# Minibinder design review: a putative Streptomyces hydroxylase

The target was a putative hydroxylase from Streptomyces.

Target sequence: MVTHAEPHVHHTGLHLIDAEDLRRLNAEPPAMSEFIRAVKEAPEFDKHYRLWLMTVHQDGRHTPKAEKLPPAWAELLDEVVQDSFRTWLSSRTGVDLEGAALEVNVSLRDPGDYRNVHRGKPDRAMNAVLVLSEHWPENGGGTYDLWESPDRDAPARSVLPVPGSLYTVVPSDASWHSVSPVAQDAPGSLLTLALGYSMPERRS

Starting binder sequence: RRFLRISREDIEEAAEFMIKLYPEAAELFEETIAEFDRNGGDQEIAFGLFEELIKRYGPQPLAEFFQRLNR

A model of the two together, with the target as the first chain:
């Protein structure tokens, strides 16, 4: 793919986890009882979403919920928090992530779950999403959509949630994006690991 | 067995690009690929390479290469 000087930067097609390891992860997924239902749909909000979240790493450490992860998931979490992975991701994207605070969520989207068009948080240096569903059909929804502006009729580009792949978003004033609704006839829930890298303010 | 894996092809593609910009990096890539192969694709070696490249050259040259590959 040829990239341009766009208002936001993203990377796709980074295949990191093979089918055998996806089977291991999906053989014993995190228990639904550990997820929190996250919904924001009231009219006074400027962005809307529906999904399940399980925060497993925050504020420089694993959360108590990380202790509830099945063994394979705990191993994956330990890999994603390593400095070597952060450094590789910096090299892949051109974003200096040194000193960034990392938050890791297991995210799960049931049919109909979505996130409307929005921009990233001001302090977010990067979002990275690792697709962990063992299988996902091309028409299953849950696509990561890139928009030129929120007023357009359709996204300029959509990124399919390919099992085992990673995609990234570098937030900016123009980084409009969404997650399309998971299809009602999808074979299951879309399962991802969401990595949020933020540059902490020194006085905050 | 590590979940997150960098392929030999990713290392070779990065080598082709980076050596054009920094010919002195050729030895690092050659030594790393040989060690990677000798150790069955050890991912500590692969991730260590990218750490060293960032240390030497910063993140931007590699990012420009990978952006050229993405569509």
């Amino acid at each position: 793919m040829v990239t341009h000087a766009e208002p936001h930067v993203h990377h796709t097609g980074l295949h990191l986890i093979d089918a055998e390891d996806l089977r291991r992860l999906n053989a014993e997924p995190p228990a639904m009882s550990e997820f929190i239902r996250a919904v924001k749909e009231a009219p006074e909000f400027d962005k809307h979403y529906r999904l399940w979240l399980m925060t497993v790493h925050q504020d420089g450490r694993h959360t108590p919920k990380a202790e509830k992860l099945p063994p394979a998931w705990a191993e994956l979490l330990d890999e994603v928090v390593q400095d070597s992975f952060r450094t590789w991701l910096s090299s892949r994207t051109g974003v200096d992530l040194e000193g960034a605070a990392l938050e890791v969520n297991v995210s799960l989207r049931d049919p109909g779950d979505y996130r409307n068009v929005h921009r990233g948080k001001p302090d977010r240096a990067m979002n990275a999403v690792l697709v962990l569903s063992e299988h996902w059909p091309e028409n299953g929804g849950g696509t990561y959509d890139l928009w030129e502006s929120p007023d357009r009729d359709a996204p300029a580009r959509s990124v399919l949630p390919v099992p085992g792949s990673l995609y990234t978003v570098v937030p900016s004033d123009a980084s409009w994006h969404s997650v399309s609704p998971v299809a009602q006839d999808a074979p299951g829930s879309l399962l991802t690991l969401a990595l949020g890298y933020s540059m902490p303010e020194r006085r905050s | 067995r590590r979940f997150l894996r960098i392929s030999r092809e990713d290392i070779e593609e990065a080598a082709e690009f980076m050596i054009k910009l920094y010919p002195e990096a050729a030895e690092l890539f050659e030594e790393t690929i040989a060690e990677f192969d000798r150790n069955g694709g050890d991912q500590e070696i692969a991730f260590g390479l990218f750490e060293e490249l960032i240390k030497r050259y910063g993140p931007q040259p590699l990012a420009e290469f990978f952006q050229r590959l993405n569509r």

All structures and binding effects described here were computed, and none was measured experimentally.

## Round 1

With Arg2 to Tyr, Phe3 to Gln and Phe47 to Trp, the binder was predicted to bind less readily, so the parent sequence stayed. The variant could not be placed reliably. In the parent's N-terminal loop, Arg2 had paired with target Glu79 and Phe3 had rested against target Leu25 and Leu76, while Phe47 in helix 3 met target Phe85 and Trp88. Disrupted hydrophobic packing was plausible, but no replacement could be singled out.

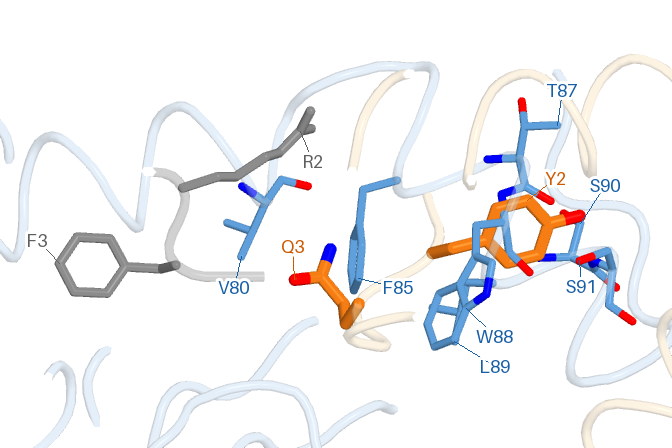
Phe3 to Gln and Arg2 to Tyr on the parent's pose, with old side chains gray, new ones orange and target residues, including Phe85 and Trp88, blue. Dashes in these pictures mark polar contacts in a single prediction; only those that persist from model to model count as bonds in the text.

## Round 2

Glu51 to Lys in helix 3 produced predicted binding equivalent to that of the parent sequence, which was kept. Glutamate had hydrogen-bonded to the backbone of target Ser84; lysine instead formed a salt bridge with target Asp83 and leaned on Thr87, apparently an even trade.

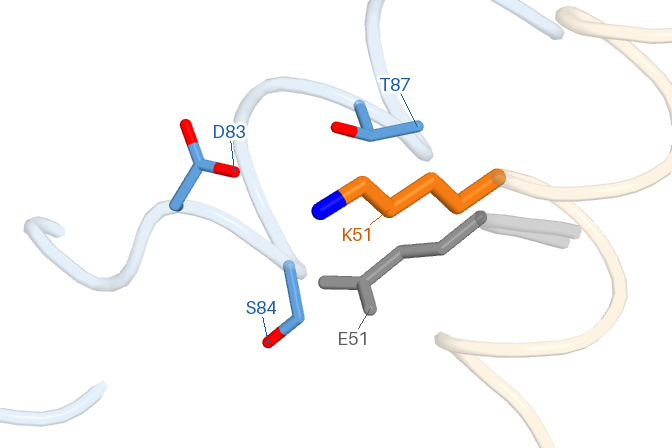
Glu51 to Lys beside target Asp83, Ser84 and Thr87.

## Round 3

Introducing Phe3 to Gln, Ile54 to Tyr and Arg71 to Ser lowered predicted binding, and all were dropped. No dependable complex emerged. Ile54 in helix 3 had touched target Thr87, while the binder's terminal Arg71 had no consistent partner. Polar glutamine at position 3, shared with round 1, was a likely liability but was never tested alone.

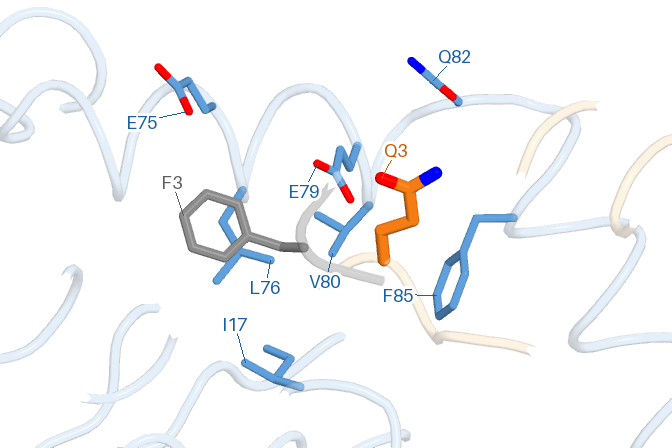
Phe3 to Gln on the parent's pose, near target Ile17, Leu76 and Glu79.

## Round 4

The variant combining Leu4 to Phe, Phe50 to Leu and Glu51 to Ala was modelled as a far stronger binder and became the parent sequence. In the binder's loop, Phe4 kept the backbone hydrogen bond to target Glu79 and exchanged contacts with Leu76 and Val80 for Trp88 and Leu130. In helix 3, Leu50 retained target Trp88 and added Ser91, while Ala51 lost the bond to target Ser84 and only grazed Thr87. An aromatic ring at position 4 may have filled the hydrophobic patch better, though the gain belonged to the three replacements together.

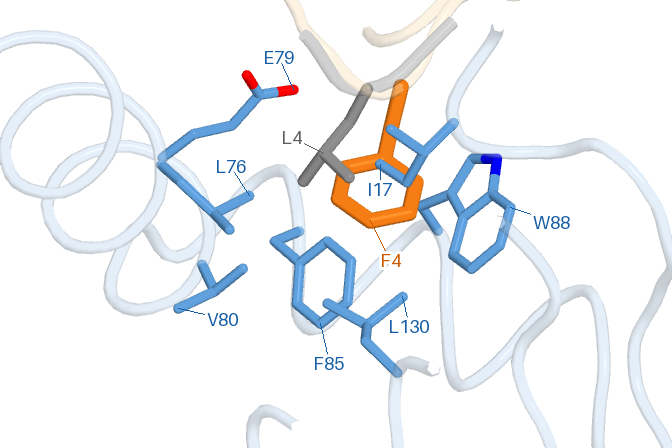
Leu4 to Phe among target Ile17, Phe85, Trp88 and Leu130.

## Round 5

With Ala63 to Glu in helix 4, the binder was predicted to bind far less readily, and alanine stayed. Both residues made a backbone hydrogen bond with target Ser91 and touched Thr93. Glutamate added a hydrogen bond to target His11 and contacts with Arg92 and Gly94, but binder Ile6 lost target Trp88. Bulk and charge so near the target backbone probably cost more than the new contacts returned.

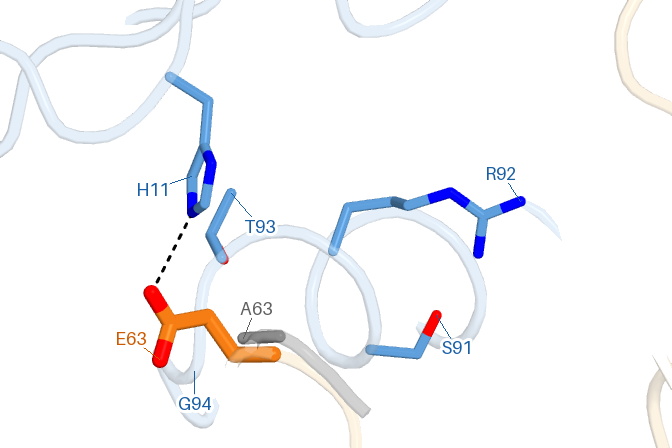
Ala63 to Glu beside target His11 and Ser91 through Gly94.

## Round 6

Phe66 to Tyr in helix 4 gave computed binding comparable to the parent sequence and was not retained. The ring stayed against target Arg92 and gained a hydrogen bond to it, perhaps offset by lost packing with Ser91.

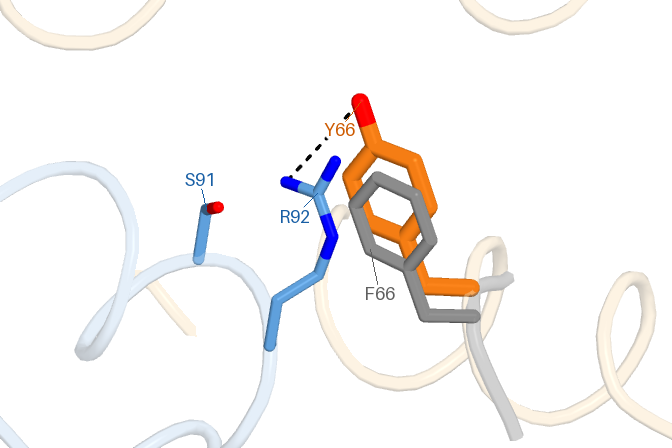
Phe66 to Tyr beside target Ser91 and Arg92.

## Round 7

Introducing Asp10 to Glu in helix 1 raised predicted binding, and the replacement was carried forward. Either acid only brushed target Arg92, and binder Arg2 lost its salt bridge to target Glu79, so the contacts did not explain the gain. The longer side chain might have brought its negative charge nearer Arg92.

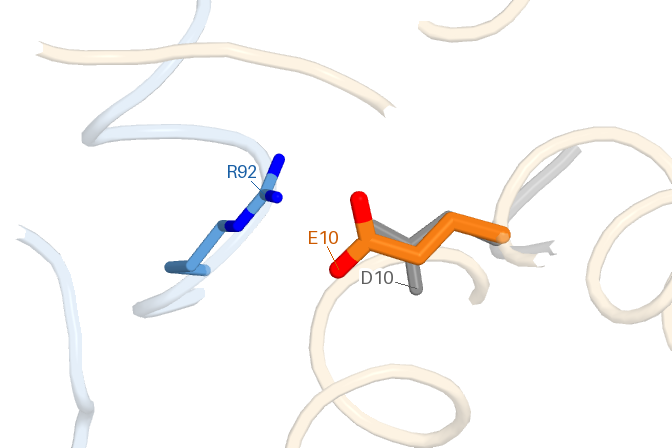
Asp10 to Glu near target Arg92.

## Round 8

The Arg2 to Thr variant appeared a weaker binder in the model and was set aside. Arginine in this loop had lain against target Glu79, whereas threonine offered only a backbone hydrogen bond to it. A long, positive side chain probably suited that acidic neighbour better.

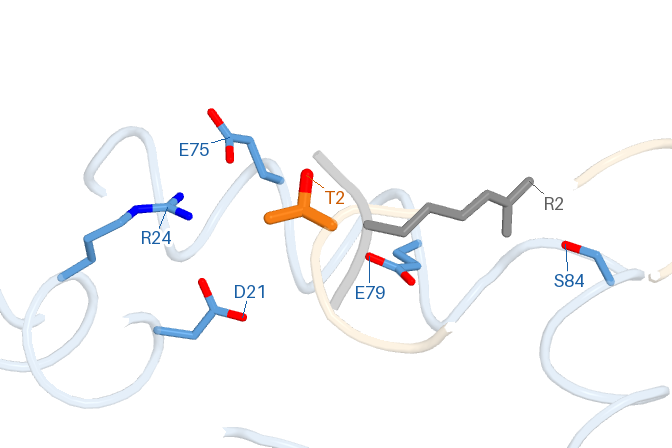
Arg2 to Thr near target Asp21, Glu75 and Glu79.

## Round 9

Carrying Ile54 to Thr, the binder was expected to bind less readily, so isoleucine remained. The smaller, more polar side chain kept target Thr87 but lost Ser91, suggesting that helix 3 needed nonpolar reach here. The restored salt bridge between binder Arg2 and target Glu79 did not compensate.

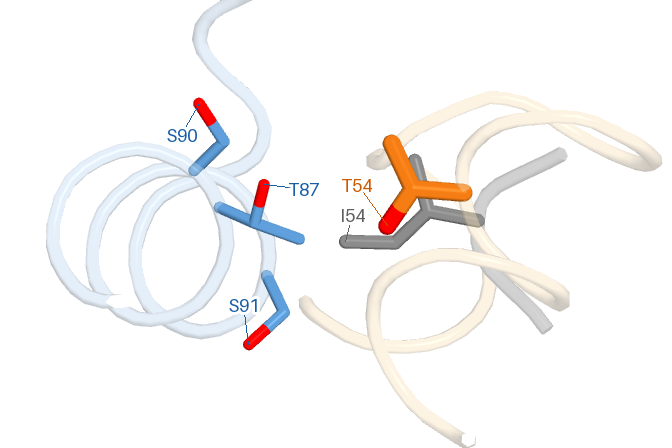
Ile54 to Thr beside target Thr87, Ser90 and Ser91.

## Round 10

Ile6 to Thr in the N-terminal loop produced tighter predicted binding than the parent sequence and was adopted. Isoleucine had rested on target Trp88; threonine instead hydrogen-bonded to target Arg92. Binder Arg5 also gained a backbone hydrogen bond to Trp88, suggesting that a small polar residue let the loop settle more favorably.

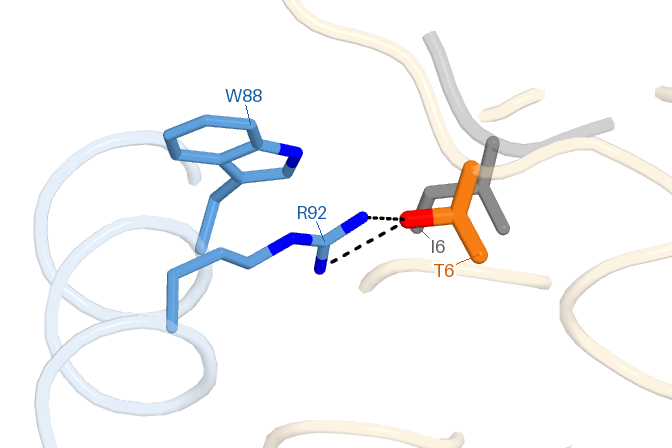
Ile6 to Thr beside target Trp88 and Arg92.

## Round 11

Introducing Phe4 to Leu, Phe47 to Asn and Ala63 to Leu sharply lowered predicted binding, and the parent sequence stood. The variant's placement was uncertain. Both phenylalanines had contacted target Trp88, and Ala63 had sat against target Arg92 and Thr93. Lost aromatic packing, crowding at position 63 or both could have been responsible.

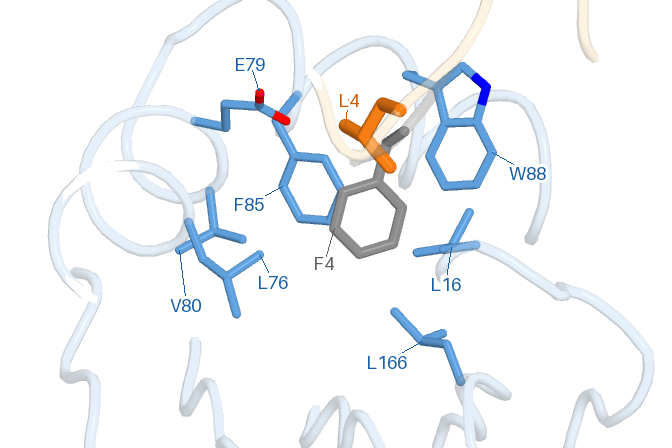
Phe4 to Leu with target Leu76, Phe85 and Trp88.

## Round 12

The variant with Phe4 to Asp, Thr6 to Glu and Phe66 to Glu was modelled as a far weaker binder and discarded. No trustworthy arrangement was found. Acids replaced the rings that had covered target Phe85, Trp88 and Arg92, along with the threonine bonded to Arg92. Burying such charges was probably costly, though their individual effects were unresolved.

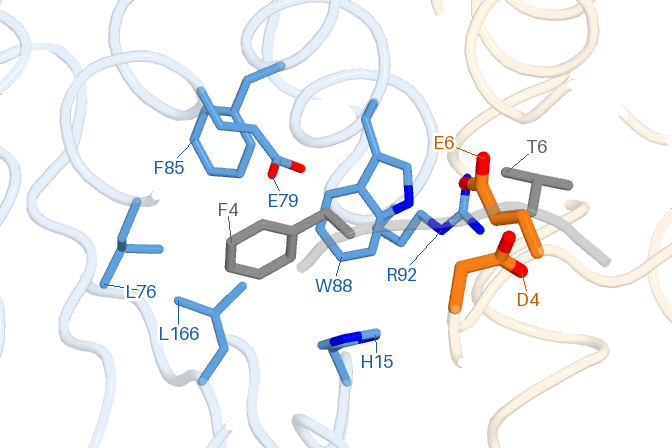
Phe4 to Asp and Thr6 to Glu on the parent's pose, near target Phe85, Trp88 and Arg92.

## Round 13

With Thr6 to Glu alone, the binder was predicted to bind far less readily, and threonine stayed. A salt bridge replaced the hydrogen bond to target Arg92, but binder Arg5 lost its backbone bond to target Trp88, and binder Gln67 its bond to the Arg92 backbone. Binder Arg1 also approached the like-charged target Arg24. The longer, charged residue seemingly unsettled the loop, and could have accounted for much of the loss in round 12.

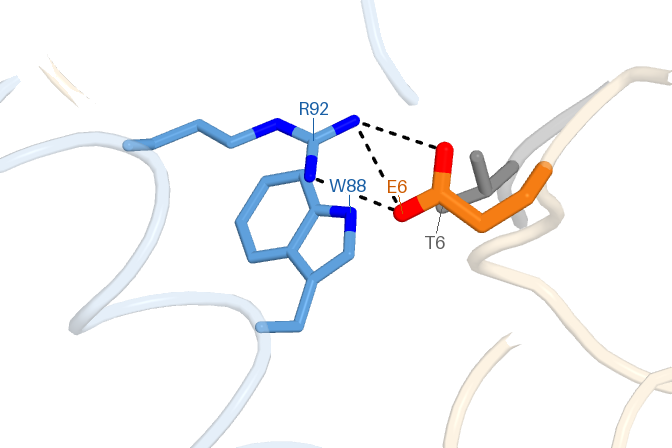
Thr6 to Glu beside target Trp88 and Arg92.

## Round 14

Arg5 to Lys produced computed binding equivalent to the parent sequence and was not adopted. This loop residue bonded to target Trp88 through its backbone before and after, which probably made the choice of basic side chain unimportant.

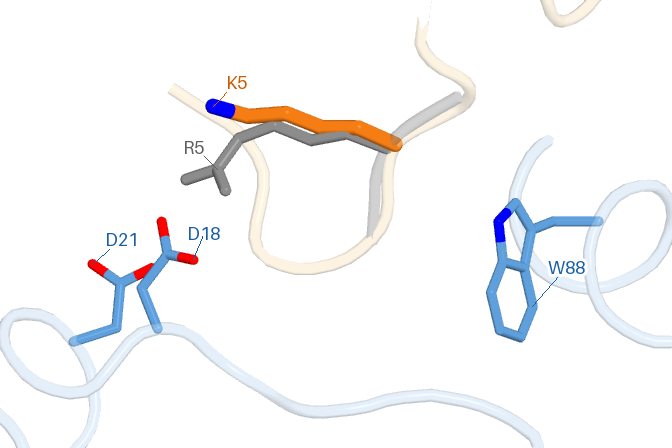
Arg5 to Lys near target Asp18, Asp21 and Trp88.

## Round 15

Introducing Gln67 to Asp in helix 4 left predicted binding intact, and the parent sequence was kept. The shorter aspartate lost the hydrogen bond to the backbone of target Arg92 and found no lasting substitute, implying that this bond contributed little.

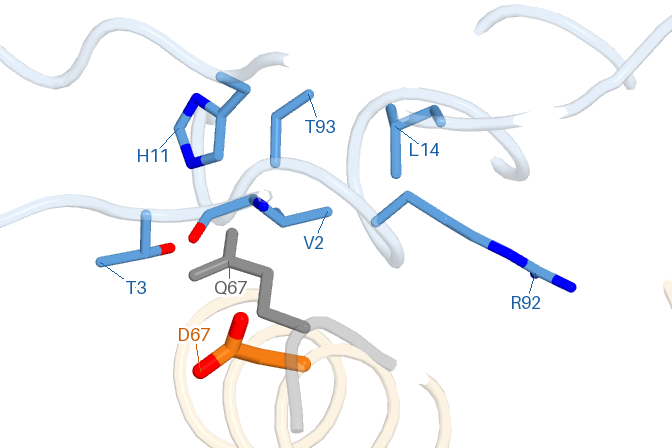
Gln67 to Asp near target His11, Arg92 and Thr93.

## Round 16

The Asn70 to Phe variant seemed no different as a binder in the model and was not carried forward. At the end of helix 4, a hydrogen bond to the backbone of target Gly13 gave way to glancing contacts with target Val2 and Leu14, probably too slight to reward a large hydrophobic ring.

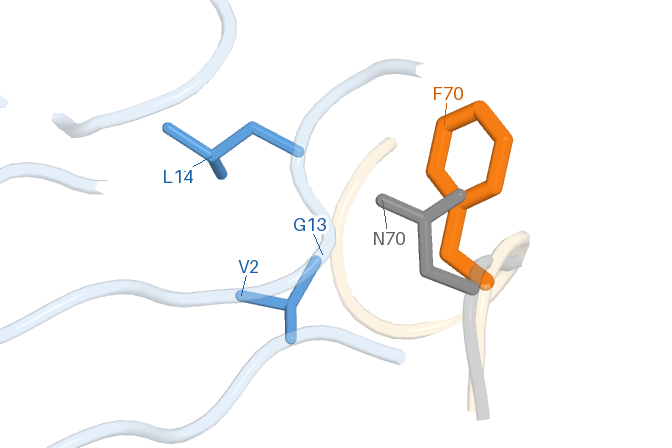
Asn70 to Phe beside target Val2, Gly13 and Leu14.

## Final design and target preferences

The best design came from round 10 and was predicted to bind far better than the start, with a confidently modelled interface. It carried Leu4 to Phe, Ile6 to Thr, Asp10 to Glu, Phe50 to Leu and Glu51 to Ala.

Final binder sequence: RRFFRTSREEIEEAAEFMIKLYPEAAELFEETIAEFDRNGGDQEIAFGLLAELIKRYGPQPLAEFFQRLNR

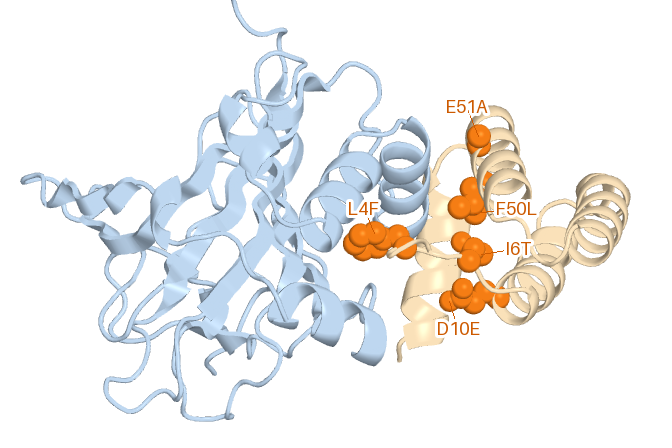
The final complex, with the target pale blue, the binder pale orange and side chains that differ from the start as orange spheres.

The predictions favored a binder loop with Phe3 against target Ile17, Leu25 and Leu76, and Phe4 against target Phe85, Trp88 and Leu130, both backbone-bonded to target Glu79. Hydrophobic binder residues Phe47, Leu50, Ile54 and Leu62 covered the target helix from Ser84 to Ser91. Around target Arg92, the models preferred a small, neutral hydrogen-bonding residue at binder position 6 and glutamate at 10, which formed a salt bridge in the final complex. They accepted either Phe or Tyr at 66, and tolerated the single replacements tried at 5, 51, 67 and 70.

The predictions disfavored shortening binder Arg2 or Ile54 to threonine, placing glutamate at 6 or 63, and combinations that removed the loop's aromatic rings. An added salt bridge or hydrogen bond was not by itself a sign of stronger predicted binding.